Nanobody design against the archaeal kinase binding protein CGI-121

The starting design was a 124-residue nanobody modelled against a mostly helical face of CGI-121, a kinase binding protein from Archaea. Every structure and binding effect described here was computed, not measured.

Target sequence: MTEIAIVGATGHVDDPNKLINYLQNLKQGMGVPLNADLVCGRDHLLSATLHAIRSFERGENSSSNLSNEILIYASGERQFSKAVEKMGISRGCGRIAIVFLDCTNPEGIVREMGLLPDDSVLEFSVEKLKRFGVDESEISALSEAELTDVVLERVAFVDLIKK

Starting design: QVQLQESGGGLVQPGGSLRLSCAASGRTFSIFGMGWFRQAPGKGREFVASIRSRGKSTDYTDSVKGRFTISRDNAKNTMYLQMNNLKPEDTATYYCARIYIFNGRTYDVDDSHWGQGTQVTVSS

Structure prediction before any mutation:
């Protein structure tokens, strides 16, 4: 059973490719970085990760590796290039979310990358949900407590659009 | 391999009650909306009720509103359907399934996991 840890971080990303490669080549486990400004709660990333793992187990994955599949589900996009554009980290990112898989020291790894652990970047907000691409008509039709289900539904919906 | 297991059906008189359960295995119960569906002999499978992944929002087909209550307990990986004031037309095999929701409505069903269901028979 894959162990999942989701960690928020603050700082400055000088070279996103080096950070991505570092997280993909850990001694144990792996990490997937995402732009936290699009992360609509810890459960958003937990759901994306579980859907990605399920997709691989069923042979229904649309990408060749789990990191990319997590990003696809988290973004609600069909194509990897659009998922990266929407939720990938870029030069100058200051608010990062990292999904760690089978990693024993996530906060230590965050500090090794020159970042500070800070889970507040994971917090849901209506502004993040709008940034994610949910229509204002849907947002206005639901209570704030109900809005946290919307991103989970968009993540699950990837099963239908990537076929 | 069975991922969803329905139980709790039976034979009951009109006006009676039953409580159905849908038990899930694995880690993915809480990441899906869930629904109850039913199929009478010679008919297609029809929607009965649905519940969003956090259990805060529900929907029902008109013929069961006020009589049936859907609920879920994500800690137990279980969904329920409380059926009260049962009628002969409720007679069917009842199935649970994962559903896909878009814009607050059930868009489609994950039909890869239809099980055997649980039989509900309402007769005098």
């Amino acid at each position: 059973m894959t162990e999942i840890a989701i960690v928020g971080a603050t700082g400055h990303v000088d070279d996103p490719n080096k950070l991505i490669n570092y997280l993909q080549n850990l001694k144990q486990g792996m990490g997937v970085p995402l732009n936290a400004d699009l992360v609509c709660g810890r459960d958003h990333l937990l759901s994306a990760t579980l859907h990605a793992i399920r997709s691989f187990e069923r042979g229904e994955n649309s990408s060749s590796n789990l990191s990319n599949e997590i990003l696809i589900y988290a973004s609600g996009e069909r194509q990897f290039s659009k998922a990266v554009e929407k939720m990938g980290i870029s030069r100058g990112c200051g608010r990062i979310a990292i999904v760690f898989l089978d990693c024993t020291n996530p906060e230590g790894i965050v500090r090794e990358m020159g970042l500070l652990p800070d889970d507040s970047v994971l917090e849901f907000s209506v502004e993040k949900l709008k940034r994610f691409g949910v229509d204002e008509s849907e947002i206005s039709a639901l209570s704030e407590a109900e809005l946290t289900d919307v991103v989970l539904e968009r993540v699950a919906f990837v099963d239908l659009i990537k076929k | 391999q069975v991922q969803l297991q329905e139980s709790g059906g039976g034979l009951v008189q009109p006006g009676g009650s039953l409580r159905l359960s849908c038990a899930a295995s694995g880690r993915t119960f809480s990441i899906f909306g869930m629904g109850w569906f039913r199929q009478a002999p010679g008919k297609g499978r029809e929607f009965v009720a649905s519940i969003r992944s956090r259990g805060k929002s529900t929907d029902y087909t008109d013929s069961v509103k006020g009589r049936f209550t859907i609920s879920r307990d994500n800690a137990k990986n279980t969904m329920y359907l409380q059926m009260n004031n049962l009628k002969p037309e409720d007679t069917a095999t009842y199935y649970c399934a994962r559903i896909y929701i878009f814009n607050g409505r059930t868009y489609d069903v994950d039909d890869s996991h239809w099980g055997q269901g649980t039989q509900v028979t309402v007769s005098s």

Numbering runs sequentially along each chain, without an antibody scheme. The binder's CDR1 loop lay against the target helix carrying Leu50 and His51, CDR2 faced the acidic Asp43, Asp149 and Glu153, and CDR3 covered Phe157 and Leu160. Both chains had an Arg54.

1. The first trial put asparagine in place of binder Arg54, tyrosine in place of Phe102 and aspartate in place of Ser112. The arginine had touched target Asp43 and Asp149, the phenylalanine Arg154 and Phe157, and the serine, faintly, Arg58. The change seemed to hurt predicted binding badly. No reliable pose emerged to explain why.

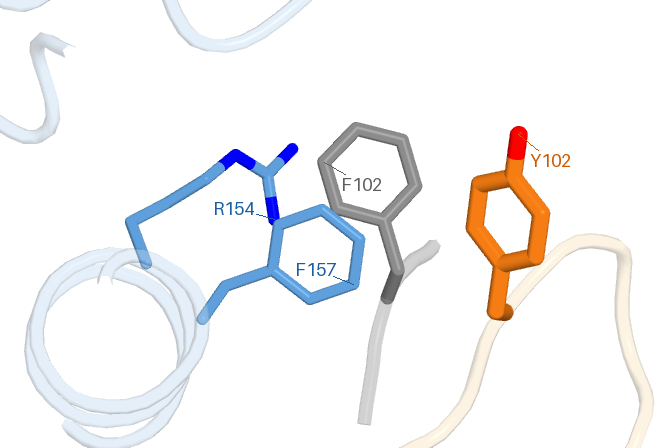
Tyrosine in place of Phe102, overlaid on the baseline pose, with the old side chain gray, the new orange, and target Arg154 and Phe157 blue. Only one of the repeated predictions is pictured each time, with dashes for its possible hydrogen bonds; the text follows the consensus of the predictions, so the two can differ.

2. Alanine went in place of Arg52 and serine in place of Asp110, which had formed salt bridges with target Glu153 and Arg54, respectively. Once these edits were introduced, the modelled interaction weakened sharply. The binder could not be placed with confidence, perhaps because two charge pairs vanished together.

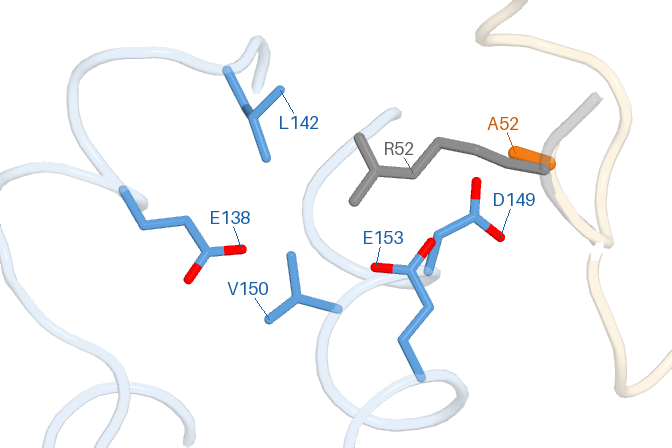
Alanine in place of Arg52, overlaid on the baseline pose near target Asp149 and Glu153.

3. Tyrosine in place of Phe102 and leucine in place of Tyr107 altered two rings that had rested on target Phe157. Bearing these substitutions, the binder was predicted to bind far less strongly. Its pose was uncertain. Leucine may have covered that hydrophobic surface poorly, but the trial did not separate the edits.

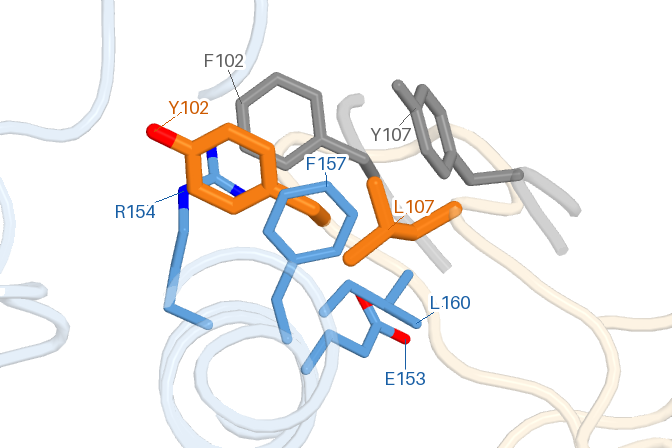
Tyrosine in place of Phe102 and leucine in place of Tyr107, overlaid on the baseline pose near target Phe157 and Leu160.

4. Valine went in place of Arg27, tyrosine in place of Ile101 and glycine in place of Ser112. Arg27 had touched target Met1, Thr2 and Leu50, Ile101 had met Glu153, and Ser112 had grazed Arg58. With these edits, computed affinity fell steeply. Tyr101 still met Glu153, but Val27 and Gly112 made no lasting contact, and binder Ser53 and Asp110 lost their polar links. Valine was probably too short to reach the target's N-terminus.

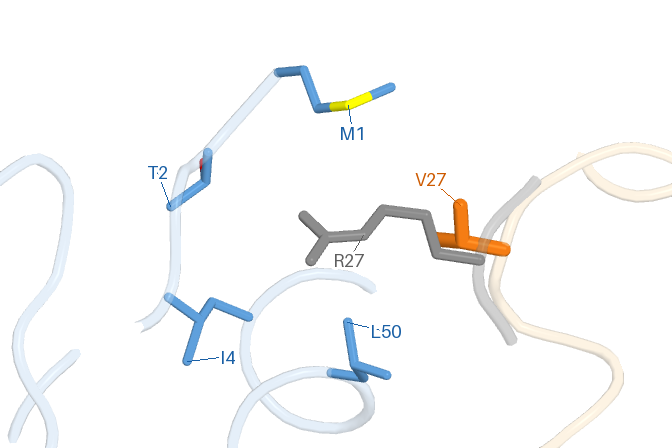
Valine in place of Arg27, near target Met1, Thr2 and Leu50.

5. Next came isoleucine in place of binder Arg54, threonine in place of Phe102 and valine in place of Tyr107. The arginine had paired with target Asp43, and both rings had lain on Phe157. Predicted affinity went far down, leaving no dependable pose. Small branched side chains plausibly could not replace two broad rings.

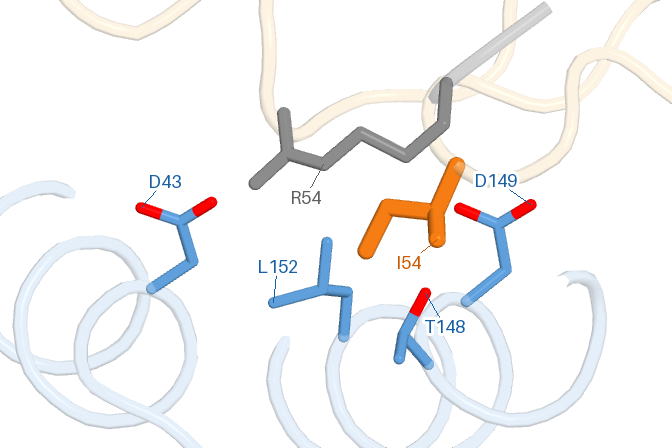
Isoleucine in place of binder Arg54, overlaid on the baseline pose near target Asp43 and Asp149.

6. This trial put aspartate in place of Ser53, methionine in place of Tyr100 and phenylalanine in place of Tyr107. Ser53 had hydrogen-bonded to target Asp149, and both tyrosines had covered Phe157 and Leu160. The change appeared to hurt modelled binding greatly. No clear pose resulted, though Asp53 may have been repelled by the acidic patch.

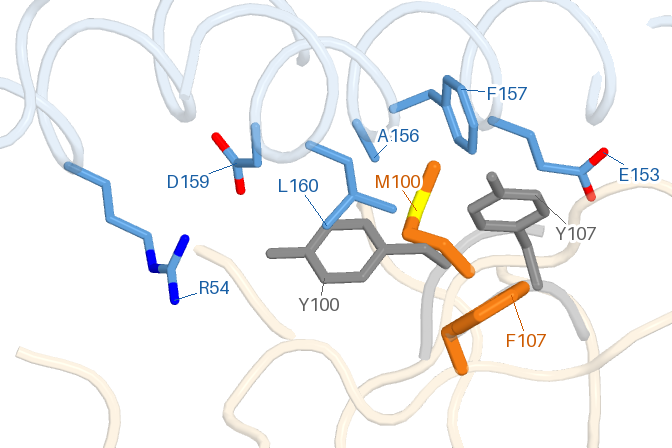
Methionine in place of Tyr100 and phenylalanine in place of Tyr107, overlaid on the baseline pose near target Phe157, Asp159 and Leu160.

7. Proline went in place of binder Arg54, the partner of target Asp43, and arginine in place of Phe102, which had leaned on target Arg154 and Phe157. Once both were introduced, the predicted interaction weakened severely. The pose was unresolved. Proline might have distorted CDR2, or Arg102 might have repelled target Arg154.

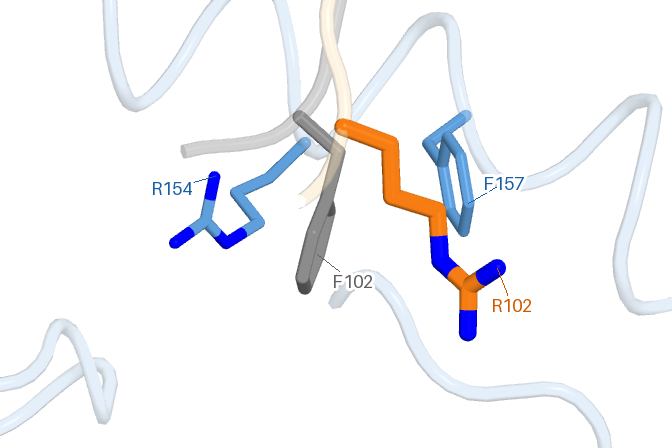
Arginine in place of Phe102, overlaid on the baseline pose near target Arg154 and Phe157.

8. The edits were lysine in place of Arg27, valine in place of Tyr100 and tyrosine in place of Asp110. Arg27 had reached the target's N-terminus, Tyr100 had spanned Ala156, Phe157, Asp159 and Leu160, and Asp110 had paired with target Arg54. So substituted, the binder was expected to bind much less strongly. Without a trustworthy pose, the loss of Tyr100's broad packing was only a plausible cause.

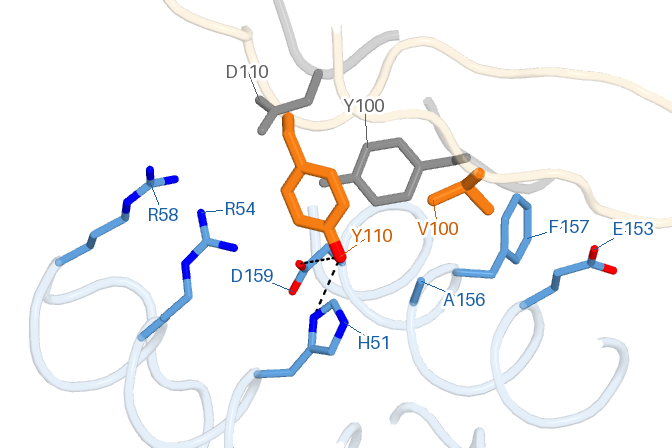
Valine in place of Tyr100 and tyrosine in place of Asp110, near target Arg54, Phe157 and Asp159.

9. Valine in place of Tyr100 returned, with arginine in place of Ile101 and aspartate in place of Ser112. The old residues had touched the target's Phe157 patch, Glu153 and, marginally, Arg58. With these in the binder, predicted affinity fell heavily. Again no pose was convincing, and valine may have been too small for the patch.

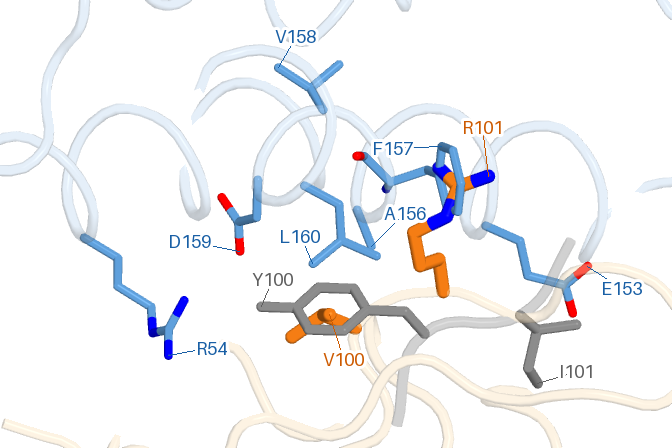
Valine in place of Tyr100 and arginine in place of Ile101, overlaid on the baseline pose near target Glu153 and Phe157.

10. Isoleucine went in place of Ser53, which had hydrogen-bonded to target Asp149, and glutamate in place of Arg98, which had sat near target Arg54. Predicted affinity went up, and this variant replaced the starting design as the baseline. Ile53 packed against target Leu152 and Glu153, Glu98 formed a salt bridge with target Arg54, and binder Ser112 gained a hydrogen bond to Arg58. Turning repulsion into attraction and adding nonpolar packing could both have contributed.

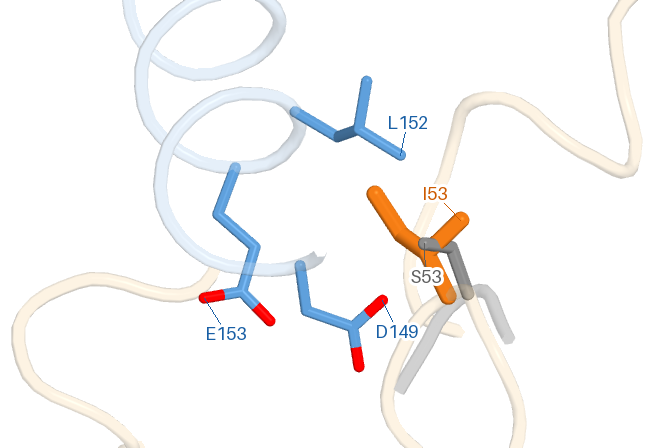
Isoleucine in place of Ser53, near target Asp149, Leu152 and Glu153.

11. Histidine went in place of Ile31, tyrosine in place of Ile53 and phenylalanine in place of Tyr100. Ile31 had touched target Ser47, Leu50 and His51, Ile53 had met Leu152 and Glu153, and Tyr100 had hydrogen-bonded to Asp159. The change seemed to hurt predicted binding severely, and no reliable pose remained. The more polar rings at 31 and 53 may have suited the target's leucines poorly.

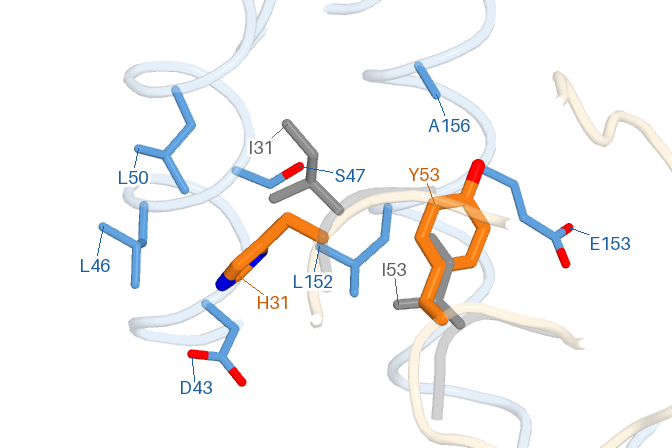
Histidine in place of Ile31 and tyrosine in place of Ile53, near target Leu50, Leu152 and Glu153.

12. This trial put phenylalanine in place of Ile31, leucine in place of Phe32 and tyrosine in place of Asp108. Ile31 had lain on target Ser47, Leu50 and His51, and Phe32 on target His51, Arg54 and Ala156, while Asp108 had brushed Leu160. Once these were introduced, the modelled interaction strengthened, and all three entered the baseline. Phe31 reached target Asp43, Leu46, Ser47, Leu50 and Leu152, Leu32 kept only His51, and Tyr108 made no steady contact. Binder Thr28 gained packing and a hydrogen bond, although the Asp110 salt bridge and hydrogen bonds from Tyr100 and the binder's Arg54 backbone disappeared. A ring bridging two helices, perhaps accommodated by its smaller neighbour, may have outweighed those losses.

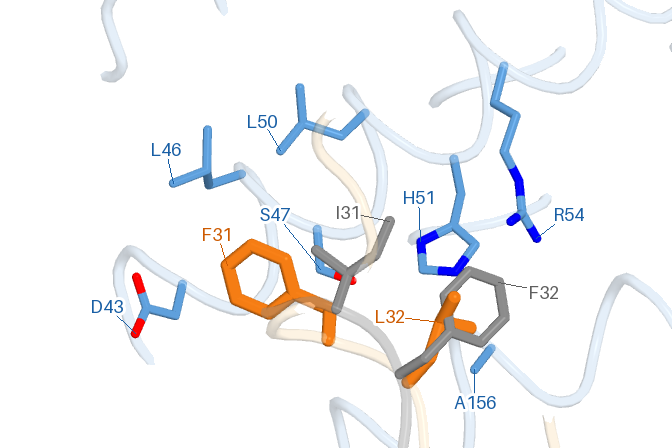
Phenylalanine in place of Ile31 and leucine in place of Phe32, near target Leu46, Leu50 and His51.

13. Glycine went in place of Lys56, which had contacted target Ala145, and tyrosine in place of Phe102, which had rested on Arg154 and Phe157. Bearing these substitutions, the binder was predicted to bind about as strongly, and the baseline stood. Tyr102 kept both contacts. Gly56 lost its hold, while binder Ile53 and Arg54 gained packing on Asp149 and Leu152. The added hydroxyl seemed tolerable, suggesting that the accompanying edits mattered more in trials 1 and 3, albeit on a different baseline.

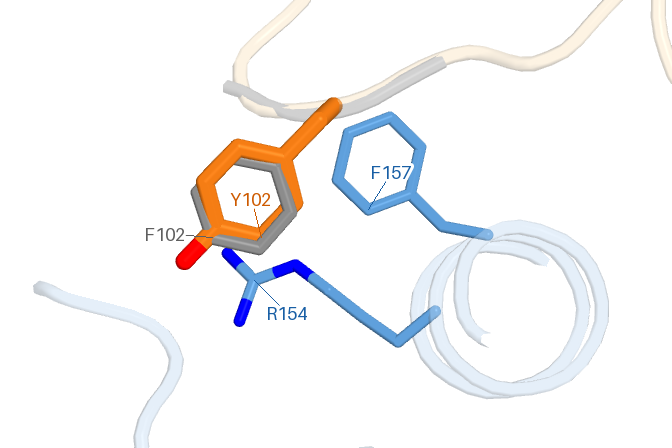
Tyrosine in place of Phe102, near target Arg154 and Phe157.

14. Leucine went in place of Arg27, tryptophan in place of Thr28 and leucine in place of Phe31. All three old residues had touched target Leu50. With these edits, computed affinity fell sharply. Leu27 had no stable contact, Trp28 packed without threonine's hydrogen bond to target Arg54, and Leu31 missed Leu50 and Leu152. Binder Glu98 also lost a salt bridge to Arg58. CDR1 had probably loosened at several points.

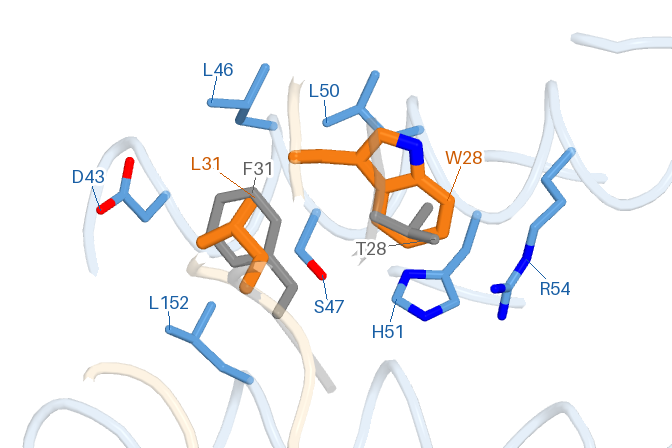
Leucine in place of Phe31 and tryptophan in place of Thr28, near target Leu50, Arg54 and Leu152.

15. Threonine went in place of Arg27, tyrosine in place of Ile53 and tryptophan in place of Phe102. These positions had met the target's N-terminus, Leu152 and Glu153, and Arg154 and Phe157, respectively. Predicted affinity went down greatly. Thr27 only grazed Leu50, and Tyr53 traded Glu153 for Asp149. Trp102 kept its partners, but binder Asn103 lost its hydrogen bond to Arg154 and touched Glu138. Short reach at 27 or extra bulk elsewhere could have been responsible.

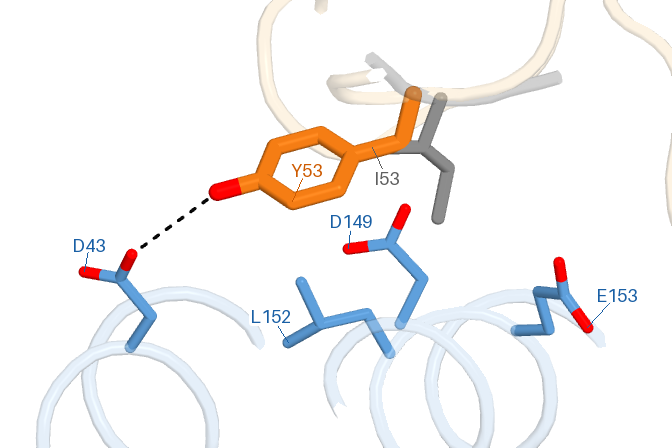
Tyrosine in place of Ile53, near target Asp149, Leu152 and Glu153.

16. Lysine went in place of Arg27, glycine in place of binder Arg54 and aspartate in place of Val109. Arg27 had touched target Met1, Thr2 and Leu50, binder Arg54 had paired with Asp43 and Asp149, and Val109 had skimmed Leu160. The change seemed to do almost nothing to predicted binding and was not kept. Lys27 retained Met1 and Leu50 without the hydrogen bond to Thr2, Gly54 scarcely reached Asp149, and Asp109 packed against Leu160 and paired with target Lys163. Either the lost salt bridges mattered little or the new one compensated.

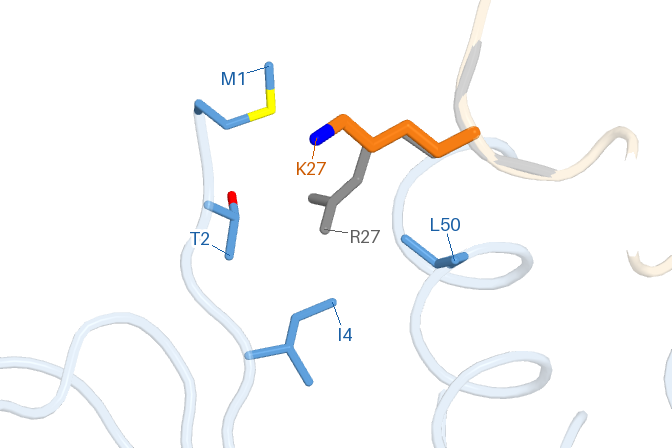
Lysine in place of Arg27, near target Met1, Thr2 and Leu50.

The best design came from trial 12 and was predicted to bind far better than the start, with a confidently modelled interface. It carried Ile53 and Glu98 from trial 10, plus Phe31, Leu32 and Tyr108.

Final design: QVQLQESGGGLVQPGGSLRLSCAASGRTFSFLGMGWFRQAPGKGREFVASIRIRGKSTDYTDSVKGRFTISRDNAKNTMYLQMNNLKPEDTATYYCAEIYIFNGRTYYVDDSHWGQGTQVTVSS

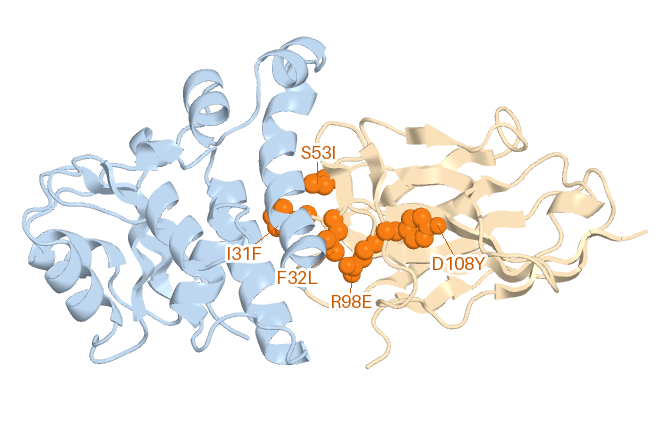
The final complex, with the target pale blue, the binder pale orange and side chains that differ from the start as orange spheres.

The predictions favored hydrophobic packing flanked by matched charges, though no edit was tested alone. On the binder, that meant phenylalanine at 31 against target Leu46, Leu50 and Leu152, leucine beside it at 32, isoleucine at 53, and aromatic rings at 100, 102 and 107 around target Phe157. They also favored glutamate at 98 facing target Arg54 and Arg58, arginine at 52 facing Glu153, and a long arginine or lysine at 27 reaching Met1. Binder Arg54 and Lys56 appeared replaceable in the combinations tried. The predictions argued against designs that shortened position 27, removed the CDR3 rings, put aspartate or tyrosine at 53, or set like charges across the interface.